# Editing a minibinder against a regulator of ribonuclease activity B domain

The target is a regulator of ribonuclease activity B domain-containing protein from Alteromonadaceae.

Target sequence: MLGIDTFPEDDQTSQILAEMAESGIDLSQEMKIDFIGAFEFKETAEEAIKIVESLVISGRQFETVKLAKPEFGGGVELIASLTLVPTQEVITEIDDAFTTCIENLRGYSDGWGVELEM

Starting minibinder: LLALALRLLPYAESYTVREYYIDGVIIIIIIFELPGGNELIIRWYEDEEGARMYIRLRRRRRRR

Computed backbone of the complex, before any changes:
């Protein structure tokens, strides 16, 4: 079925990427993309690492999976990273699978990030 | 940094800017509150050697 009722995040992802490109960022190159899961307990997050490392999404696997202290609030963040050319379709596809995985592990899927050298 | 921020302003419901200067590093954090409750966070780090930017779309948190 055509997904006419898309989530607002899909629209925002496309808009953010478009504005990045219009501001002069070269989106045709591979970039390090982070997908972030928030967990209340460190032990739960530690158990999740191997499961997230094992995910294969359309032939892709995360290159690093690590825990970090959240910048805002408490708990623990799981950060799964890979290098890819950022498109709305690819980010959304990975985010959907990551979210399903994280929620099954009692975490919260907390979005994505990209690092840029200027 | 300015070009991207200016392009994003029309999409945000509100925004916050924080600026710090620590040990020769300029740090600028811009937080856009987007429709639907998501946040777009831009962190900019600038020193003598260059600049880095981190862009994060943070999903609206649910009660736990």

All structures and binding outcomes here are computational predictions, and none has been measured.

## 1. R43Y + R56W

Binder Arg43, in strand 3, forms a salt bridge with target Glu71. Arg56, in strand 4, pairs with target Glu77 and Asp110 and lies against Ile36 and Gly113. Can aromatic rings replace these charges?

Result: The pair is predicted to improve binding, and this mutant becomes the parent, the design on which further edits are made. Tyr43 has no steady contact, while Trp56 rests on Ile36 and hydrogen-bonds to the Asp110 backbone. Binder Arg59 gains a backbone bond to Asp110. Better packing may outweigh the lost salt bridges, which are often weak when exposed.

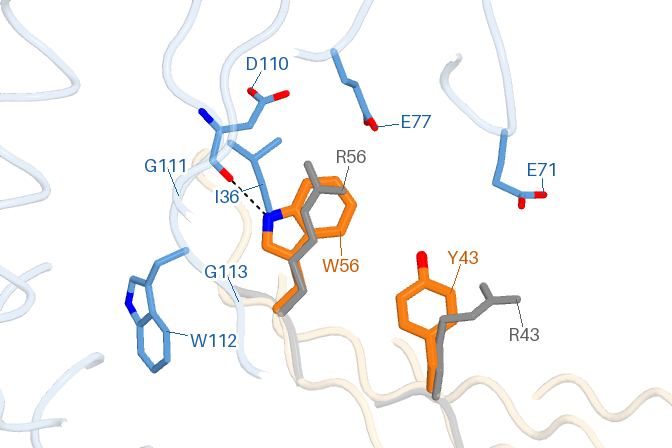
R43Y + R56W near target Ile36, Glu71, Glu77 and Asp110, with old side chains gray, new ones orange and target residues blue. Only one of the repeated predictions is pictured each time, with dashes for its possible hydrogen bonds; the text goes by what most predictions agree on, which may be fewer bonds.

## 2. L2P + Y11L + I55V

Binder Leu2 makes no lasting contact. Tyr11, in helix 1, touches target Gln15 and hydrogen-bonds to Glu19. Ile55, in strand 4, meets target Met20 and Leu116 and pairs with the Val114 backbone. What do smaller side chains do here?

Result: This is a predicted gain and the new parent. Pro2 stays free, Leu11 keeps only Gln15, and Val55 keeps only the backbone bond. These reduced contacts do not explain the improvement.

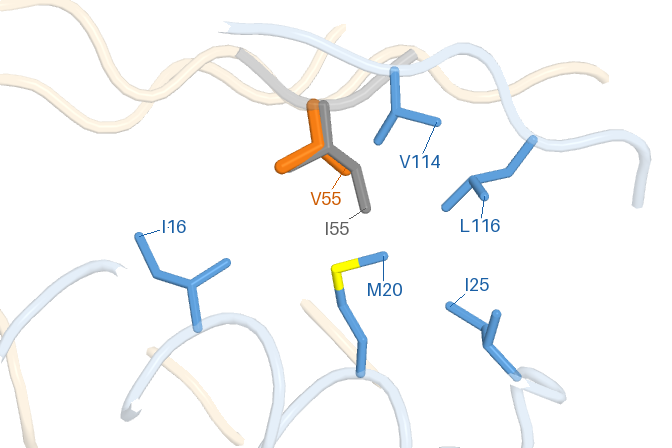
I55V beside target Met20, Val114 and Leu116.

## 3. L34Q + W56N + R58Y

Binder Leu34, in strand 2, rests on target Gln12. Trp56 covers target Ile36, and Arg58 grazes Asp110. How does this combination fare?

Result: It is expected to hurt, so the parent stays. Tyr58 settles against Asp110, but Gln34 and Asn56 only brush the target. Polar amides probably replace the nonpolar packing poorly.

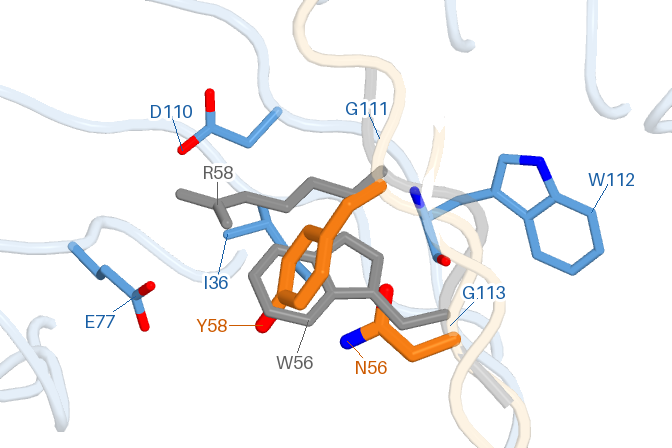
W56N + R58Y near target Ile36 and Asp110.

## 4. R18E + L34M + W44Y

Binder Arg18, in strand 1, has no steady partner. Leu34 touches target Gln12, and Trp44, in strand 3, touches Met118. Do these swaps matter?

Result: Predicted binding is about the same, and the parent is retained. Glu18 remains free and Met34 still meets Gln12. Tyr44 lets go of Met118, but binder Ala51 picks it up, perhaps compensating.

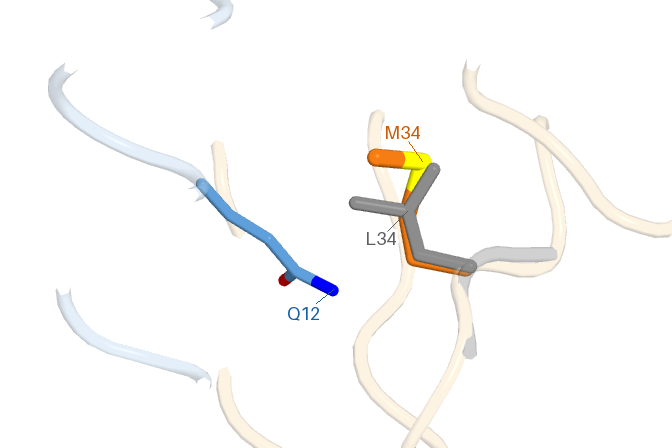
L34M beside target Gln12.

## 5. A3R + A5V + R18E

In helix 1, binder Ala3 skims target Ser23, while Ala5, like Arg18, has no regular contact. What follows from editing this periphery?

Result: The edits are expected to help, making this the parent. Arg3 now lies against Ser23, while Val5 and Glu18 stay off the target. Arginine's reach near an acidic helix may contribute, though no edit is tested alone.

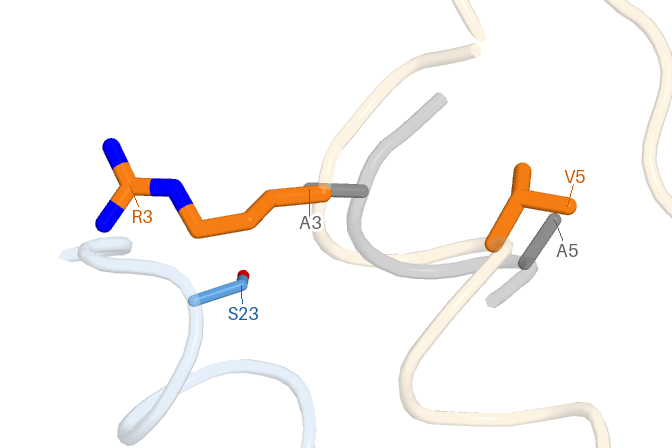
A3R + A5V near target Ser23.

## 6. P35K + M53L

Binder Pro35, in a loop, hydrogen-bonds through its backbone to target Gln12. Met53, in strand 4, pairs with the backbone of target Leu116 and nestles against Leu116 and Met118. Are lysine and leucine equivalent to them?

Result: The mutant is a predicted loss and is set aside. Both positions keep their contacts, leaving the cause unclear. Proline's rigidity or methionine's flexible fit could matter.

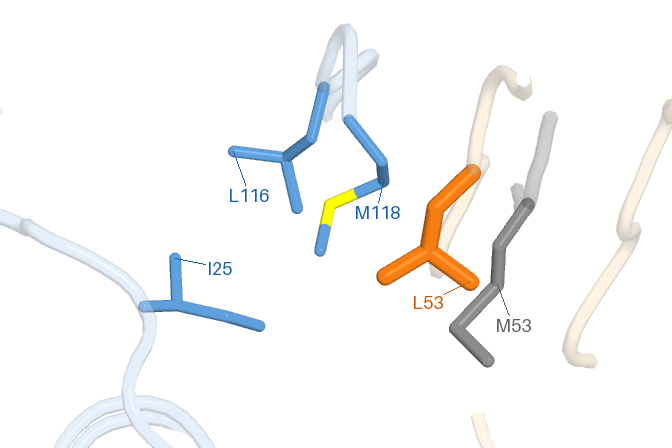
M53L beside target Leu116 and Met118.

## 7. L8P + R59Q

Binder Leu8, in helix 1, sits on target Ile16 and Glu19. Arg59, in the tail after strand 4, forms a salt bridge with target Asp95 and hydrogen bonds with Ser109 and Asp110. What do proline and glutamine bring?

Result: They are predicted to impair binding and are dropped. Pro8 loses contact, binder Leu4 and Arg7 shed some packing, and Gln59 touches only target Glu9. Proline likely distorts the helix, and neutral glutamine cannot form the salt bridge.

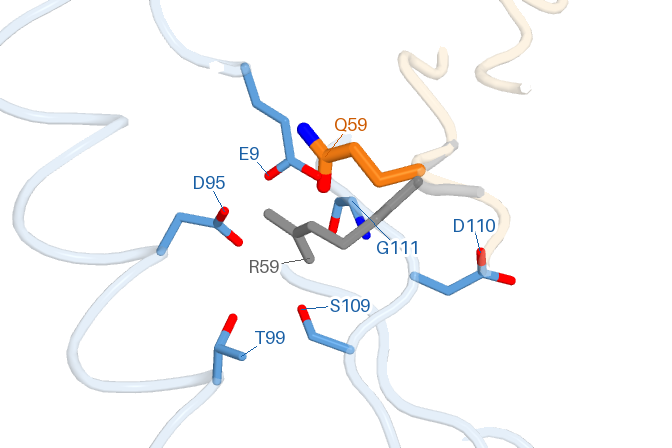
R59Q near target Glu9, Asp95, Ser109 and Asp110.

## 8. R7H + L11W + A51L

Binder Arg7, in helix 1, forms a salt bridge with target Glu19 and lies along Glu22 and Ser23. Leu11 touches target Gln15, and Ala51, in strand 4, pairs with the Met118 backbone. What happens with rings and added bulk?

Result: The parent stays, since these edits are expected to hurt. Trp11 spreads over target Gln12, Gln15 and Ile16, and Leu51 packs against Met118 as binder Trp44 leaves it. His7 offers Glu19 a hydrogen bond in place of the salt bridge, possibly costing more than the extra packing returns.

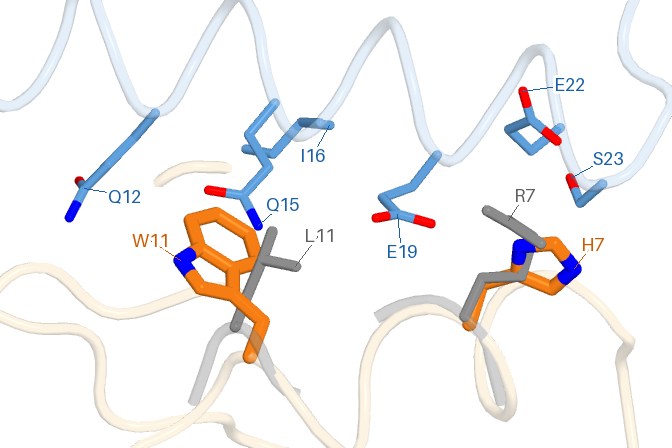
R7H + L11W near target Gln12, Gln15, Ile16 and Glu19.

## 9. R7E + N38R

Binder Arg7 pairs with target Glu19, while Asn38, in strand 3, hydrogen-bonds to Gln12. Can a positive charge be traded between these positions?

Result: The trade is a predicted loss and is discarded. Glu7 sits near target Glu19 and Glu22, where repulsion is likely. Arg38 leaves Gln12 for target Glu9, and binder Arg59 loses bonds to Ser109 and Asp110.

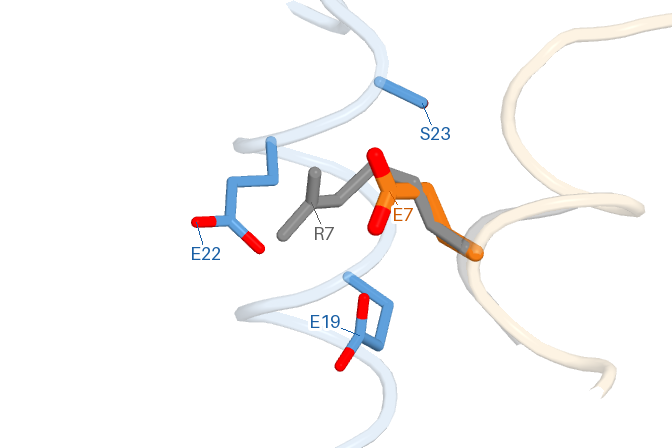
R7E facing target Glu19, Glu22 and Ser23.

## 10. M53I + L57E + R61I

Binder Met53 lies on target Leu116 and Met118. Leu57, in strand 4, fits against target Gln12, Ile16 and Trp112, and the tail's Arg61 forms a salt bridge with Asp110. How does the target receive these replacements?

Result: A large loss is predicted, and the parent stands. Ile53 no longer packs against Leu116, and Ile61 has no steady partner. Glu57 hydrogen-bonds to target Thr13 and Trp112, but placing a charge in this largely nonpolar site is probably costly.

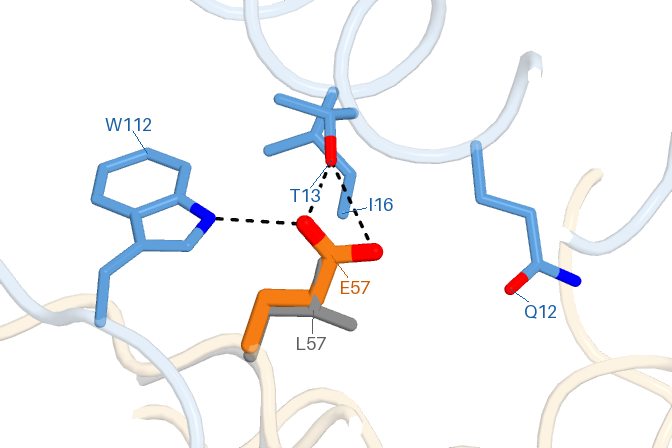
L57E among target Gln12, Thr13, Ile16 and Trp112.

## 11. R7Y + L34H + W56H

Binder Arg7 pairs with target Glu19, Leu34 rests on Gln12, and Trp56 covers Ile36. Can tyrosine and histidine fill these roles?

Result: The mutant is expected to hurt greatly and is not kept. Tyr7 touches only target Glu22, His34 hardly reaches Gln12, and binder Leu57 comes off Ile16. His56 preserves tryptophan's contacts, so the missing Glu19 salt bridge and looser packing are plausible causes.

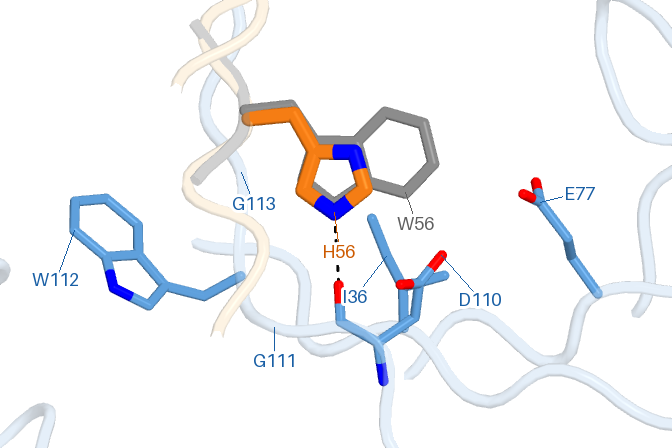
W56H near target Ile36 and Asp110.

## 12. D47S + W56S

Binder Asp47, in strand 3, has no steady contact, whereas Trp56 engages target Ile36 and the Asp110 backbone. Is serine enough at both?

Result: Binding is predicted to suffer, leaving the parent in place. Ser47 stays free. Ser56 bonds to the backbone of target Trp112 but abandons Ile36, which binder Arg58 takes over. Losing the large ring is the likelier cause.

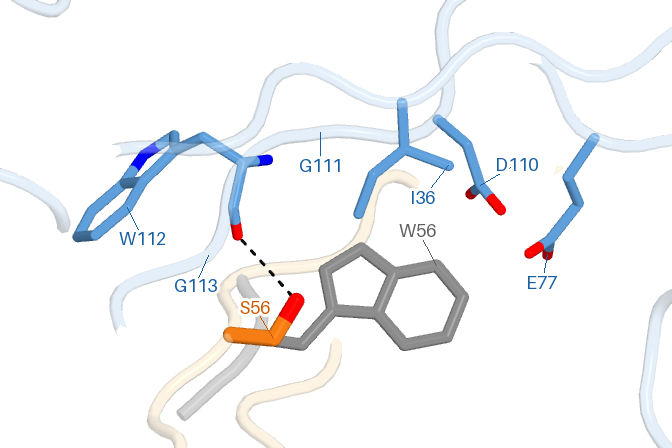
W56S near target Ile36, Asp110 and Trp112.

## 13. E19A + L40V + W44Y

The binder's own Glu19, in strand 1, has no regular partner. In strand 3, Leu40 touches target Ile16 and Trp44 touches Met118. What does trimming them do?

Result: Little change is expected, and the parent remains. Ala19 is free, and Val40 still reaches Ile16, suggesting that a smaller nonpolar group suffices. Tyr44 only grazes Met118, while binder Ala51 again packs against it.

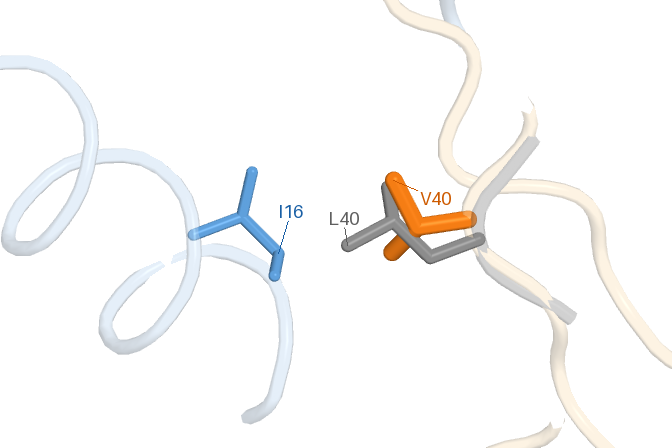
L40V beside target Ile16.

## 14. L4Y + L57I + R58K

Binder Leu4, in helix 1, contacts target Glu19, Met20 and Ser23. Leu57 meets target Gln12, Ile16 and Trp112, and Arg58 brushes Asp110. How do a ring and two conservative swaps fare?

Result: They are predicted to impair binding and are left behind. Tyr4 adds a backbone hydrogen bond to Ser23 and Lys58 leans on Asp110, but Ile57 loses Gln12 and binder Arg3 leaves Ser23. Side-chain shape may matter at these sites.

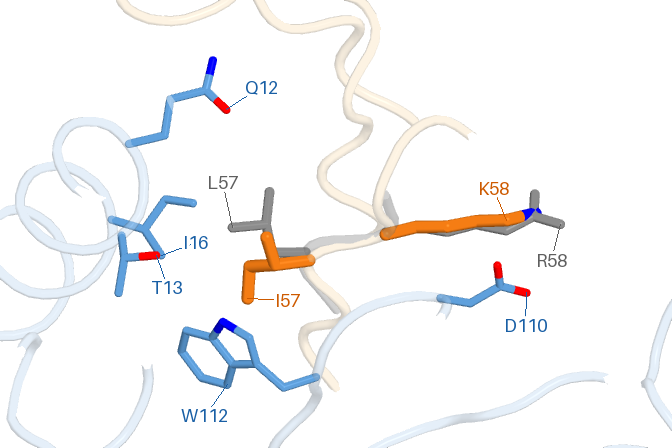
L57I + R58K near target Gln12, Ile16, Asp110 and Trp112.

## 15. L11M + G36Y

Binder Leu11 touches target Gln15, and Gly36, in a loop, makes no steady contact. What does longer reach offer?

Result: The prediction is essentially unchanged, so the parent continues. Met11 extends to target Gln12 and Ile16, and Tyr36 finds target Pro8. These added contacts bring no evident benefit.

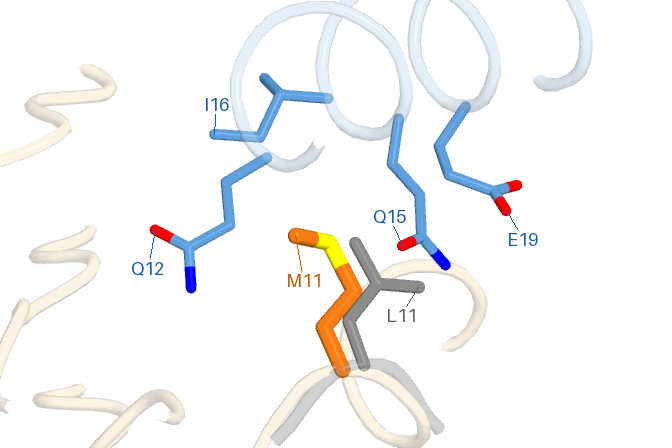
L11M near target Gln12, Gln15 and Ile16.

## 16. A51M + Y54E

Binder Ala51 pairs with the backbone of target Met118. Tyr54, in strand 4, hydrogen-bonds to target Asp34 and lies across Gly113, Val114 and Glu115. Do methionine and glutamate suit this strand?

Result: This predicted loss is not carried forward. Met51 packs against Met118 as binder Trp44 withdraws. Glu54 gives up Asp34 and probably repels nearby Glu115, which also loses its salt bridge with binder Arg52.

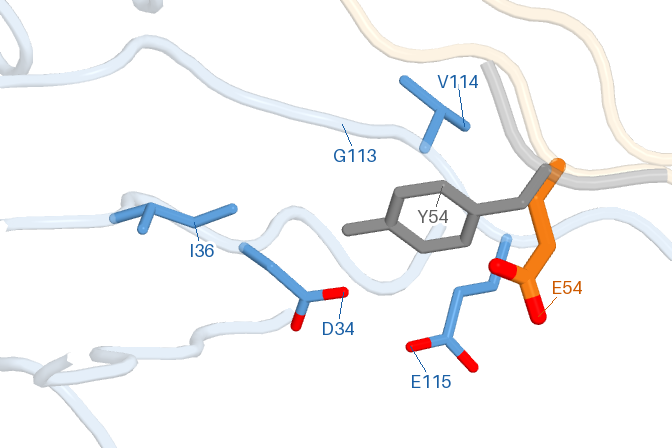
Y54E near target Asp34, Gly113, Val114 and Glu115.

## 17. P35I + A51R + R59Q

Binder Pro35 and Ala51 bond through their backbones to target Gln12 and Met118, respectively, while Arg59 engages Asp95, Ser109 and Asp110. How does the interface respond?

Result: Binding is predicted to be severely impaired, and the parent is kept. Ile35 retains its bond, but the binder shifts: Gln59 moves to target Trp112, Arg51 loses contact, and Met53 loses its backbone bond to Leu116. Edits at both ends of strand 4 may have unsettled its pairing.

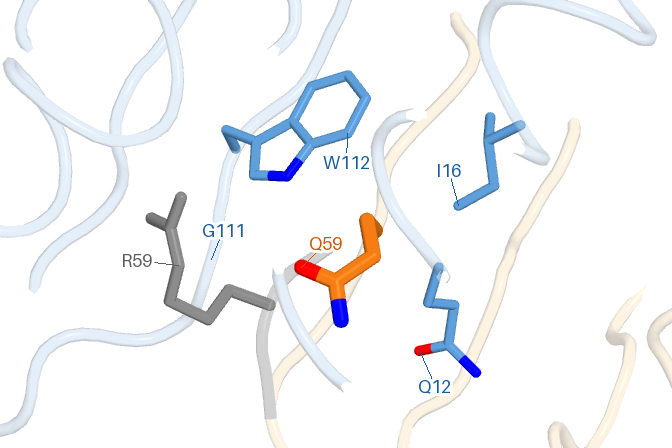
R59Q near target Gln12, Ile16 and Trp112, with the old binder laid onto the new pose.

## 18. P2V + R3L + L40H

Binder Pro2 just reaches target Met118, Arg3 lies on Ser23, and Leu40 touches Ile16. What comes of a more nonpolar tip and a more polar strand?

Result: A large predicted loss leaves the parent unchanged. Val2 is free, while Leu3 and His40 keep their partners, so contacts explain little. Polar histidine may suit Ile16 less than leucine or valine does.

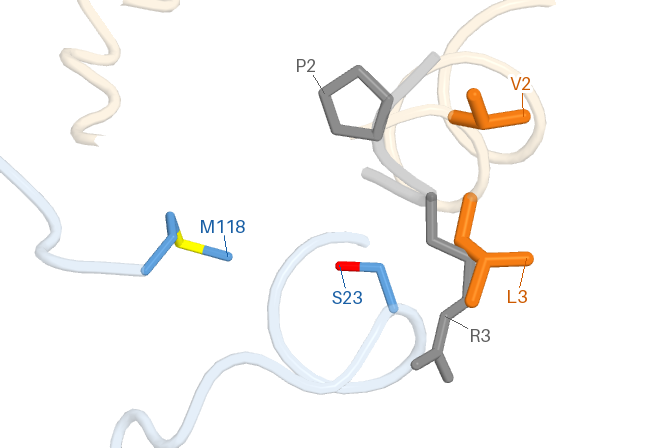
P2V + R3L near target Ser23 and Met118.

## What this target wants

Mutant 5 is the best design overall. It carries L2P + A3R + A5V + Y11L + R18E + R43Y + I55V + R56W and is predicted to bind far better than the start, with a confidently modelled interface.

Final sequence: LPRLVLRLLPLAESYTVEEYYIDGVIIIIIIFELPGGNELIIYWYEDEEGARMYVWLRRRRRRR

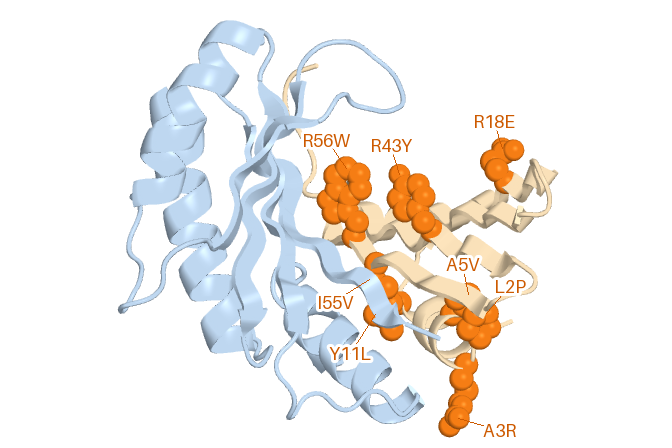
The final complex, with the target pale blue, the binder pale orange and side chains that differ from the start as orange spheres.

Every mutant combines edits, so preferences at single positions are inferences. The predictions favor a binder strand whose backbone at 51, 53, 55 and 57 pairs with target Met118, Leu116, Val114 and Trp112. Along it, they favor a small Ala51, flexible Met53, aromatic Tyr54 reaching target Asp34, large Trp56 over Ile36, and Leu57 against Ile16 and Trp112.

Against the target's helix, they favor nonpolar side chains at binder positions 4, 8, 11, 34 and 40, with methionine tolerated at 11 and 34 and valine at 40. Arginines fit the acidic surroundings: binder Arg7 at target Glu19, Arg59 at Asp95 and Arg61 at Asp110.

The predictions argue against acids at binder positions 7, 54 and 57, polar groups at 34 and 40, smaller side chains at 56, proline at 8, and giving up Arg7 or Arg59.